# Fitting a minibinder to a GntR family regulator

How can a small helical protein grip a surface where arginines and acidic side chains lie among hydrophobic patches? Covering the patches releases water, but it also brings the binder close to charges that need either a partner or room to stay solvated. The target posing this problem is a GntR family DNA-binding transcriptional regulator from Actinomycetes, possibly just one domain of it.

Target sequence: MEALRRLDADGLVVIVPQVGCRVATYDACDISNFFAVFAAFEGGIAGVPAARRTEQDLQRLQEVHERIGSICVEPDEVRRGHGYRLLNREFHGVIHGMARSIIEEISLRMWDLSDFLISTAGPSRPLGSALERRHADHQSIYEALVSGDGAAARARMEEHVLDNVSLIRGDLSA

The starting design is a minibinder of 75 residues in three helices: MTKEEFKFKVLRLAEFAAFVLKRRRGKMSEEELREEFNEVLEVLKDVARKKAGFTDEELEEVERLANEFYEDIMR

A model of the two together, with the target as the first chain:
Amino acid sequence: MEALRRLDADGLVVIVPQVGCRVATYDACDISNFFAVFAAFEGGIAGVPAARRTEQDLQRLQEVHERIGSICVEPDEVRRGHGYRLLNREFHGVIHGMARSIIEEISLRMWDLSDFLISTAGPSRPLGSALERRHADHQSIYEALVSGDGAAARARMEEHVLDNVSLIRGDLSA
Amino acid sequence: MTKEEFKFKVLRLAEFAAFVLKRRRGKMSEEELREEFNEVLEVLKDVARKKAGFTDEELEEVERLANEFYEDIMR
């Protein structure tokens, strides 16, 4: 079972001999610490492309952003969440392509853990109305990249990723 | 946990298995990737049956959606 061993190595499951596997769990402190570091990492990535961005890269980013906008109005919650996670990877993948190839694979592993934590540690309906705010965050990041403002792109991405902790806490009713 | 909540988590795990497998393209054939996904999906369905009491009909729905997500991710 190669895929299951890879999920274990990525921290998403724990293999239990002769029983199978179980979903990995993390406490709130571990989750907050992960997102603090992840936000700084993704913020740094977003800040790099400002001087190196091309019209083609920005057009590709805009096209993905528009597709995310379309998925935000999908009425089926399961399909909406799936579509968002897929397109979000594509959006950030374009930004990583503008940066440096040697760190993209590391970042993809962190996005896998990020989406896993949002999907499994939060409420069963974590993305609901929050998708509109996240789509606005993507617009704000896109605008900073268009203007070549690396400091703004960094700050906006950092804040956007940190907000994932709020998604995990979701309903705020505690 | 409700059955609906359990279904969402199982589907999310299947989805994440597909994302992990996507990163192995070029190192594994499309057939090998599909076989690995199918094995993970069978484990997830077994857990859903044993831990949450999923019926065969509920497991068929999970399988259908999980395969749709795999195709989307691998497209």

All structures and outcomes here are computed from models of the interface, and none is measured. Each mutant is made from the best design so far and compared with it. Residues belong to the binder unless marked as the target's.

## 1. F69Y

Problem: F69, in helix 3, rests against target V78 and H82. What happens when its ring gains a hydroxyl?

Solution: Predicted affinity is about the same, so the starting design stays. Y69 keeps target H82, although both it and F8 lose contact with target V78. The hydroxyl appears to bring no net benefit.

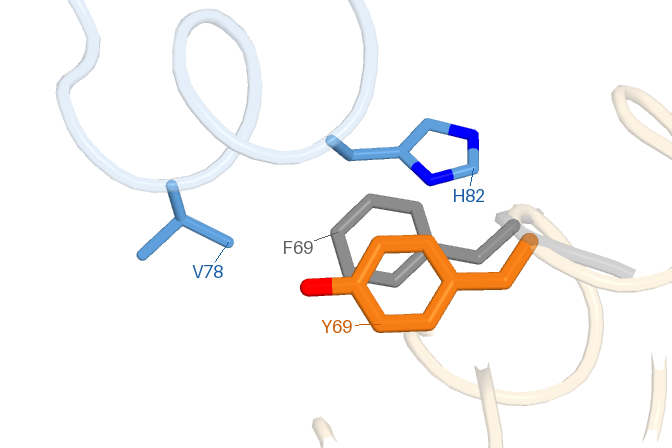
F69Y beside target V78 and H82, with the old side chain in gray, the new one in orange and target residues in blue. The close-ups each come from a single predicted structure, whose polar contacts are dashed; the text goes by what most predictions agree on, which may be fewer bonds.

## 2. F69I

Problem: What if isoleucine replaces the same ring beside target V78 and H82?

Solution: Predicted affinity decreases, and F69 is kept. I69 only grazes target H82, and E68 loses its salt bridge to target R79. Since tyrosine is tolerated, the position probably needs the reach and flat face of an aromatic ring.

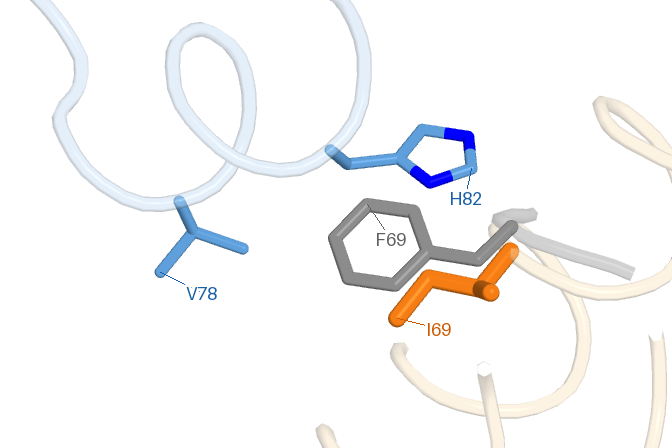
F69I with target V78 and H82.

## 3. R24E

Problem: R24, in helix 1, lies against target R6, another positive charge. What does reversing the binder's charge do?

Solution: It leaves predicted affinity essentially unchanged, and R24 stays. E24 forms a salt bridge with target R6, while R64 comes close to the like charge of target R79. The two effects may offset each other.

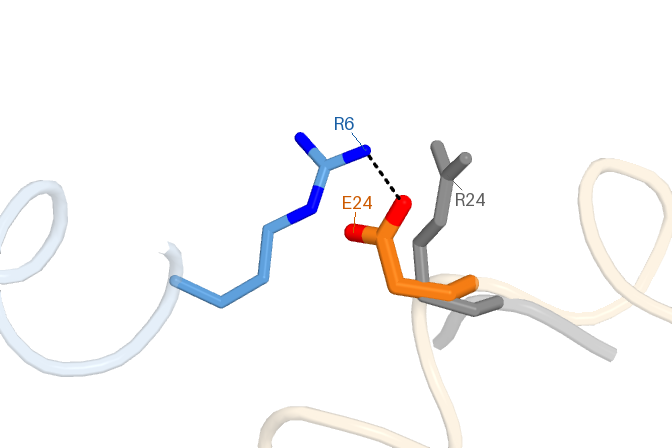
R24E next to target R6.

## 4. E15D

Problem: E15, in helix 1, touches target H82 and forms a salt bridge with target R85. How does an acid one carbon shorter fare?

Solution: Predicted affinity increases, making this the best design so far. D15 retains the salt bridge and adds a hydrogen bond to target H82. Nearby, F8 gains contact with target P126 and L11 with target V78. The shorter side chain probably places its carboxylate where it can serve both polar partners.

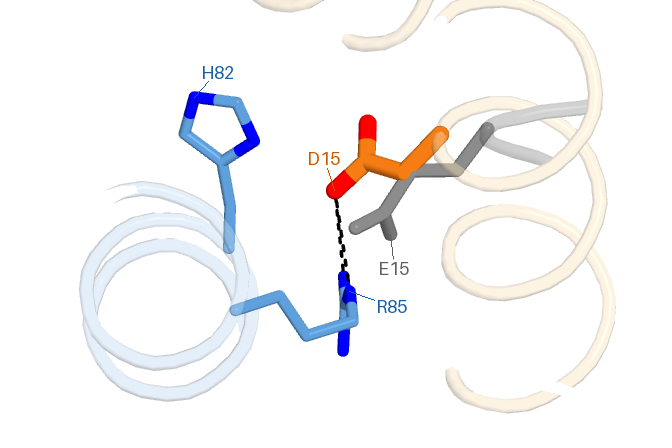
E15D with target H82 and R85.

## 5. L13M

Problem: L13, in helix 1, leans on target F116. What changes with a more flexible methionine?

Solution: Predicted affinity holds steady, and L13 remains. M13 meets the same target ring, suggesting that the two hydrophobic side chains do much the same job.

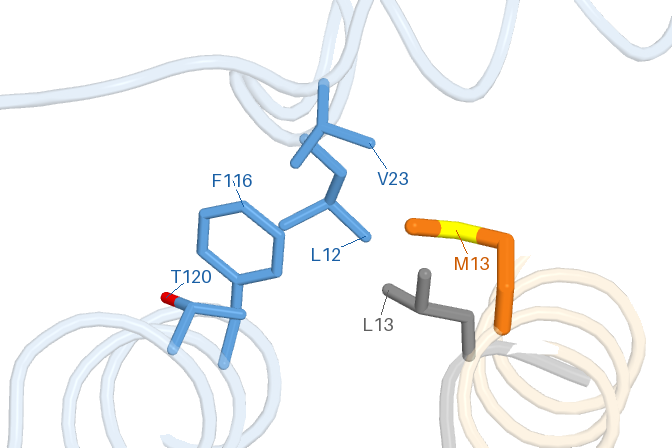
L13M among target L12, V23, F116 and T120.

## 6. F16M/R64Y/L65D/E68H

Problem: F16, in helix 1, contacts target L12, D112, D115 and F116. In helix 3, R64 is near target R79, L65 brushes target V78 and R79, and E68 forms a salt bridge with target R79. What follows from replacing all four?

Solution: Predicted affinity decreases sharply, and the mutant is dropped. M16 keeps only target D115 and F116, Y64 and H68 find no steady partner, and D65 just skims target V78. Reduced packing and the missing salt bridge are both plausible causes, but their shares cannot be separated.

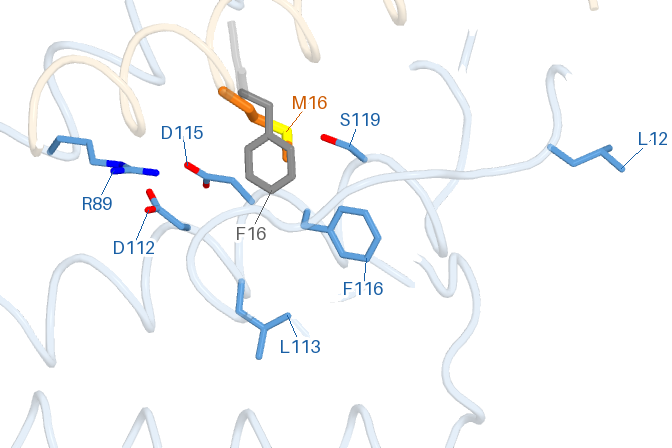
F16M with target L12, R89, D112, L113, D115, F116 and S119.

## 7. I73V

Problem: I73, in helix 3, sits against target H82. What is the effect of trimming it to valine?

Solution: There is no clear change in predicted affinity, so I73 stays. V73 makes only glancing contact with target H82 and L86, and L11 loses target V78. Close packing at position 73 may contribute little.

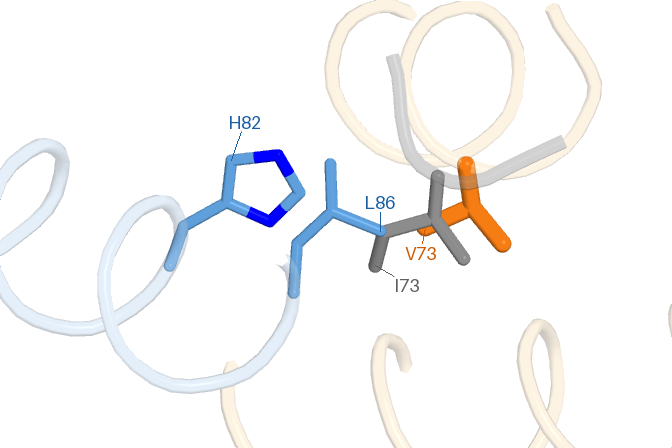
I73V near target H82 and L86.

## 8. E5P/R23K/R24M/E36D

Problem: In helix 1, E5 touches target S124, R23 forms salt bridges with target D10, E105 and D112, and R24 lies against target R6. In helix 2, E36 contacts target E2 and A3 and pairs with target R6. How do these four replacements fare together?

Solution: A large decrease in predicted affinity follows, and none is kept. K23 scarcely reaches target E105, and the arginine's salt bridges are gone. P5 grazes target S119, M24 moves to target E2, and D36 trades its salt bridge for hydrogen bonds to the backbone of target M1 and E2. Losing the R23 network may matter, as may placing proline in a helix, but neither is tested alone.

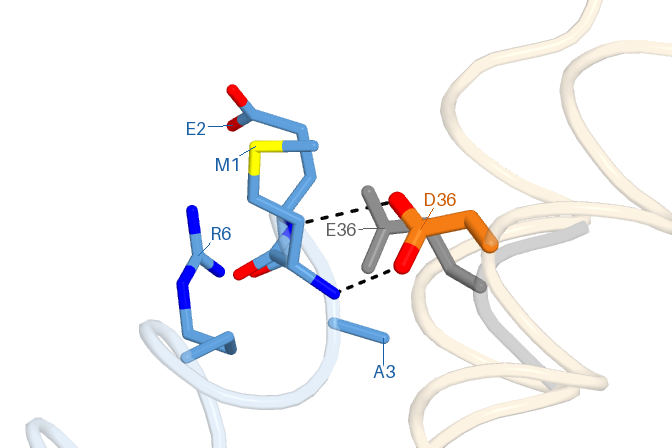
E36D with target M1, E2, A3 and R6.

## 9. D15Y

Problem: D15 has a hydrogen bond to target H82 and a salt bridge to target R85. What does tyrosine do in its place?

Solution: Predicted affinity decreases greatly, so D15 is retained. The complex cannot be modelled with confidence, leaving the new contacts unknown. A bulky, neutral ring probably suits this spot less well than either acid, since it cannot balance the arginine's charge.

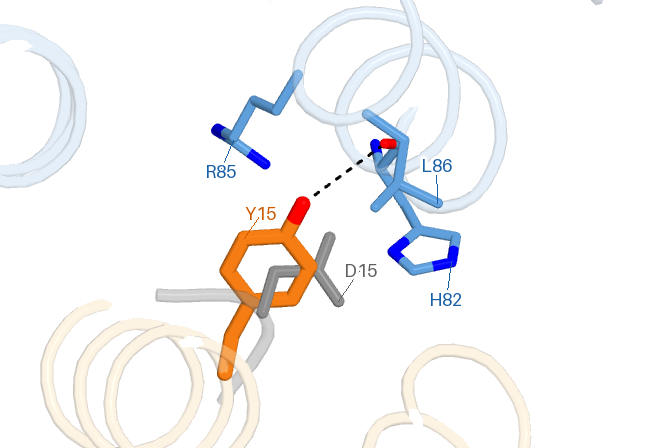
D15Y with target H82, R85 and L86.

## 10. F16N/V20K/T55S/F69I

Problem: F16 covers target L12, D112, D115 and F116, while its helix 1 neighbour V20 lightly touches target L7, D10, L12 and D112. T55, in a loop, has no lasting contact, and F69 meets target V78, R79 and H82. What comes of changing them together?

Solution: Predicted affinity decreases steeply, and the mutant is set aside. No reliable binding arrangement emerges, so contacts cannot explain the result. F69I is already unfavorable alone in the starting design, and polar groups beside the target's leucines may add to the cost.

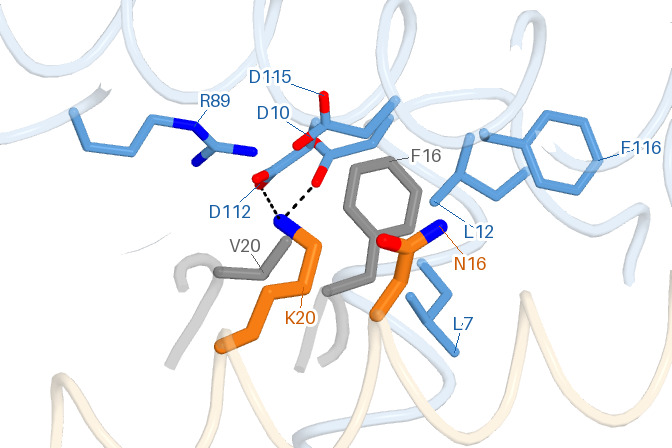
F16N and V20K with target L7, D10, L12, R89, D112, D115 and F116.

## 11. I73L

Problem: I73 contacts target H82. What if leucine moves the side chain's branch one carbon outward?

Solution: The replacement decreases predicted affinity and is not kept. L73 touches both target H82 and L86, so the contacts do not account for the loss. Because valine is tolerated, branching next to the backbone may fit better here.

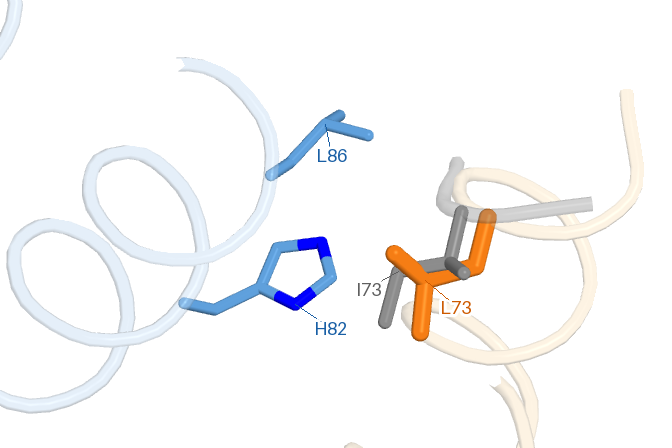
I73L beside target H82 and L86.

## 12. F19W

Problem: F19, in helix 1, nestles against target R85, L86 and R89. How does a larger ring system fare?

Solution: Predicted affinity decreases by a wide margin, and F19 stays. W19 holds only target R89, and L11 loses target V78. The indole is probably too large for the space the phenyl ring occupies.

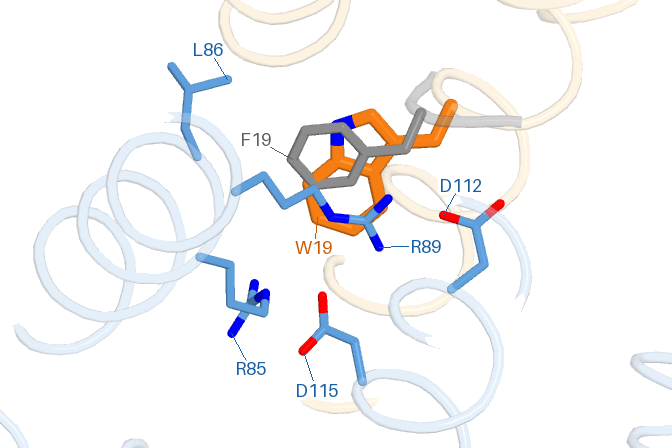
F19W among target R85, L86, R89, D112 and D115.

## 13. E5K/L13Q/R24D/V40Y

Problem: E5 touches target S124, L13 target F116, and R24 target R6, while V40 in helix 2 rests on target A3. What is the combined effect of replacing them?

Solution: Predicted affinity stays roughly level, and nothing is carried forward. Y40 spreads over target M1, A3 and L7, and D24 pairs with target R6 but approaches the like charge of target E2. K5 and Q13 make only faint contacts. Gains and losses may cancel.

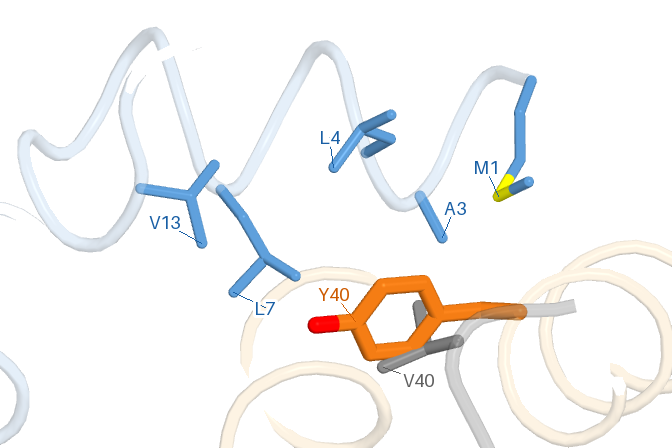
V40Y with target M1, A3, L4, L7 and V13.

## 14. E68Q

Problem: E68 forms a salt bridge with target R79. What happens when the acid becomes an amide?

Solution: Predicted affinity decreases, so E68 remains. Q68 still reaches target R79 through a hydrogen bond, while F8 loses target P126. The two side chains are similar in size, which suggests that the negative charge itself matters.

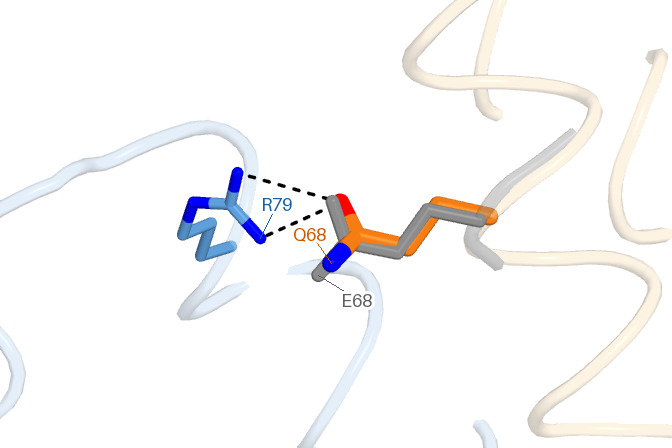
E68Q next to target R79.

## 15. E5D/L11F/R12A/F16W

Problem: Along helix 1, E5 touches target S124, L11 meets target V78, and F16 lies on target L12, D112, D115 and F116. R12 forms hydrogen bonds with the backbone of target S119, P123 and S124, but sits near the positive target R85. What do these four replacements do?

Solution: Together they increase predicted affinity, and the mutant becomes the best design so far. D5 adds a salt bridge to target R125, and F11 stays on target V78. A12 gives up the hydrogen bonds but removes a charge from beside target R85. W16 contacts target L7, L12, V13, D112 and F116 and forms a hydrogen bond to the backbone of target D112. Broader packing and better charge matching may both help, though no single replacement can take the credit.

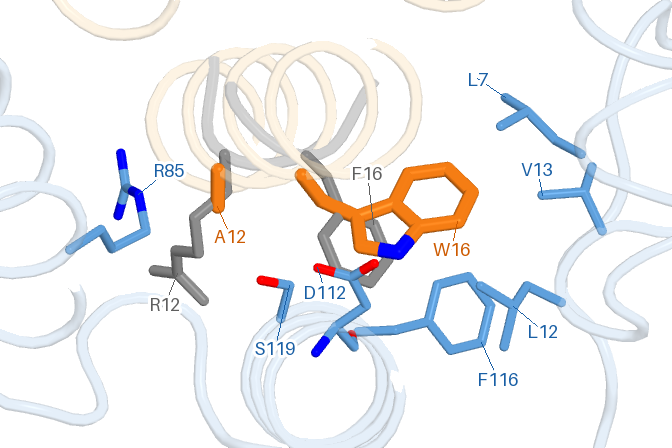
F16W and R12A with target L7, L12, V13, R85, D112, F116 and S119.

## 16. V43Q

Problem: V43, in helix 2, lies against target L4 and C21. What does a longer, polar side chain do there?

Solution: Predicted affinity is little changed, and V43 is kept. Q43 only brushes target L4 and V14, and the binder shifts, bringing F6 and L13 onto target L12 and V20 onto target V19. These contacts may compensate for those lost.

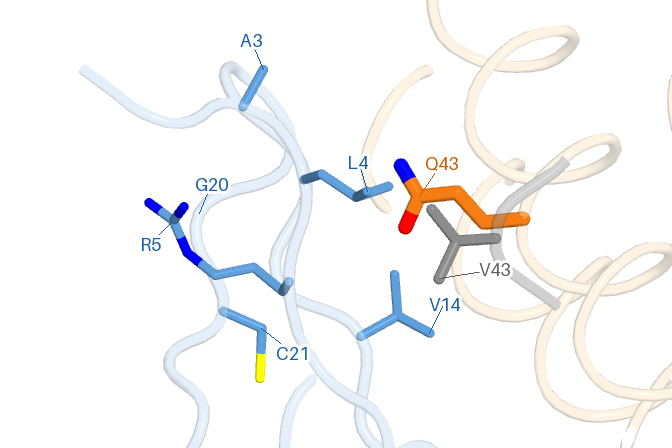
V43Q among target A3, L4, R5, V14, G20 and C21.

## 17. E36L

Problem: E36 touches target E2, forms a hydrogen bond with the backbone of target A3 and pairs with target R6. What if it becomes leucine?

Solution: Predicted affinity remains about the same, and E36 stays. L36 loses those interactions and touches target Q18 instead. The acid's polar contacts may be worth little more than its interactions with water.

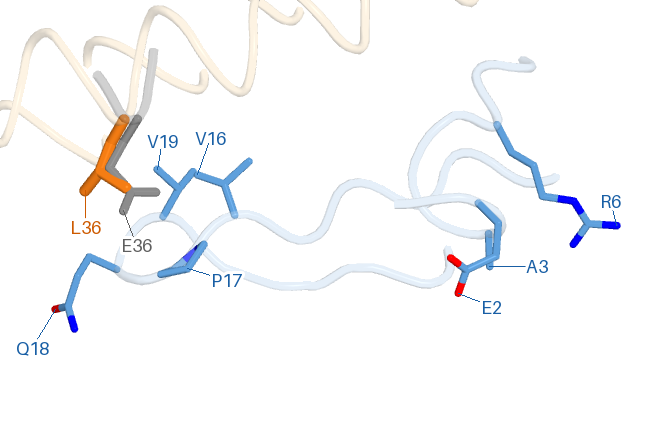
E36L with target E2, A3, R6, V16, P17, Q18 and V19.

## The resulting design

The best design overall carries E5D/L11F/R12A/E15D/F16W, from mutants 4 and 15. All five replacements lie in helix 1, and predicted affinity increases greatly over the start, with a confidently modelled interface.

Final sequence: MTKEDFKFKVFALADWAAFVLKRRRGKMSEEELREEFNEVLEVLKDVARKKAGFTDEELEEVERLANEFYEDIMR

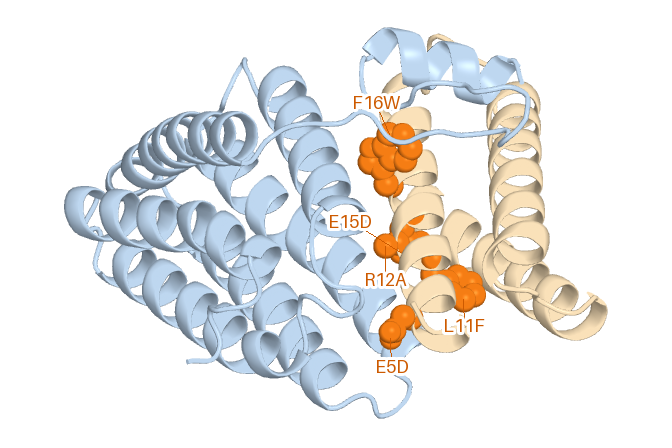
The whole final complex, with the target in pale blue, the binder in pale orange and side chains that differ from the start as orange spheres.

## What this target wants from a binder

The predictions favor an interface carried by helix 1 and supported by helix 3. In helix 1, they favor aspartate at 15 for target H82 and R85, and phenylalanine at 19 against target R85, L86 and R89. W16 on the hydrophobic patch around target L12 and F116 is favored as a group with D5, F11 and A12. R23 pairs with a cluster of target acids, although its contribution is never isolated. In helix 3, the preferences are an acid at 68 for target R79, an aromatic ring at 69 against target H82, and isoleucine or valine at 73.

Positions 13, 24, 36 and 43 tolerate the single replacements tried, so making or breaking a salt bridge does not always change predicted affinity. The predictions argue against tyrosine at 15, tryptophan at 19, a neutral side chain at 68, isoleucine at 69 and leucine at 73.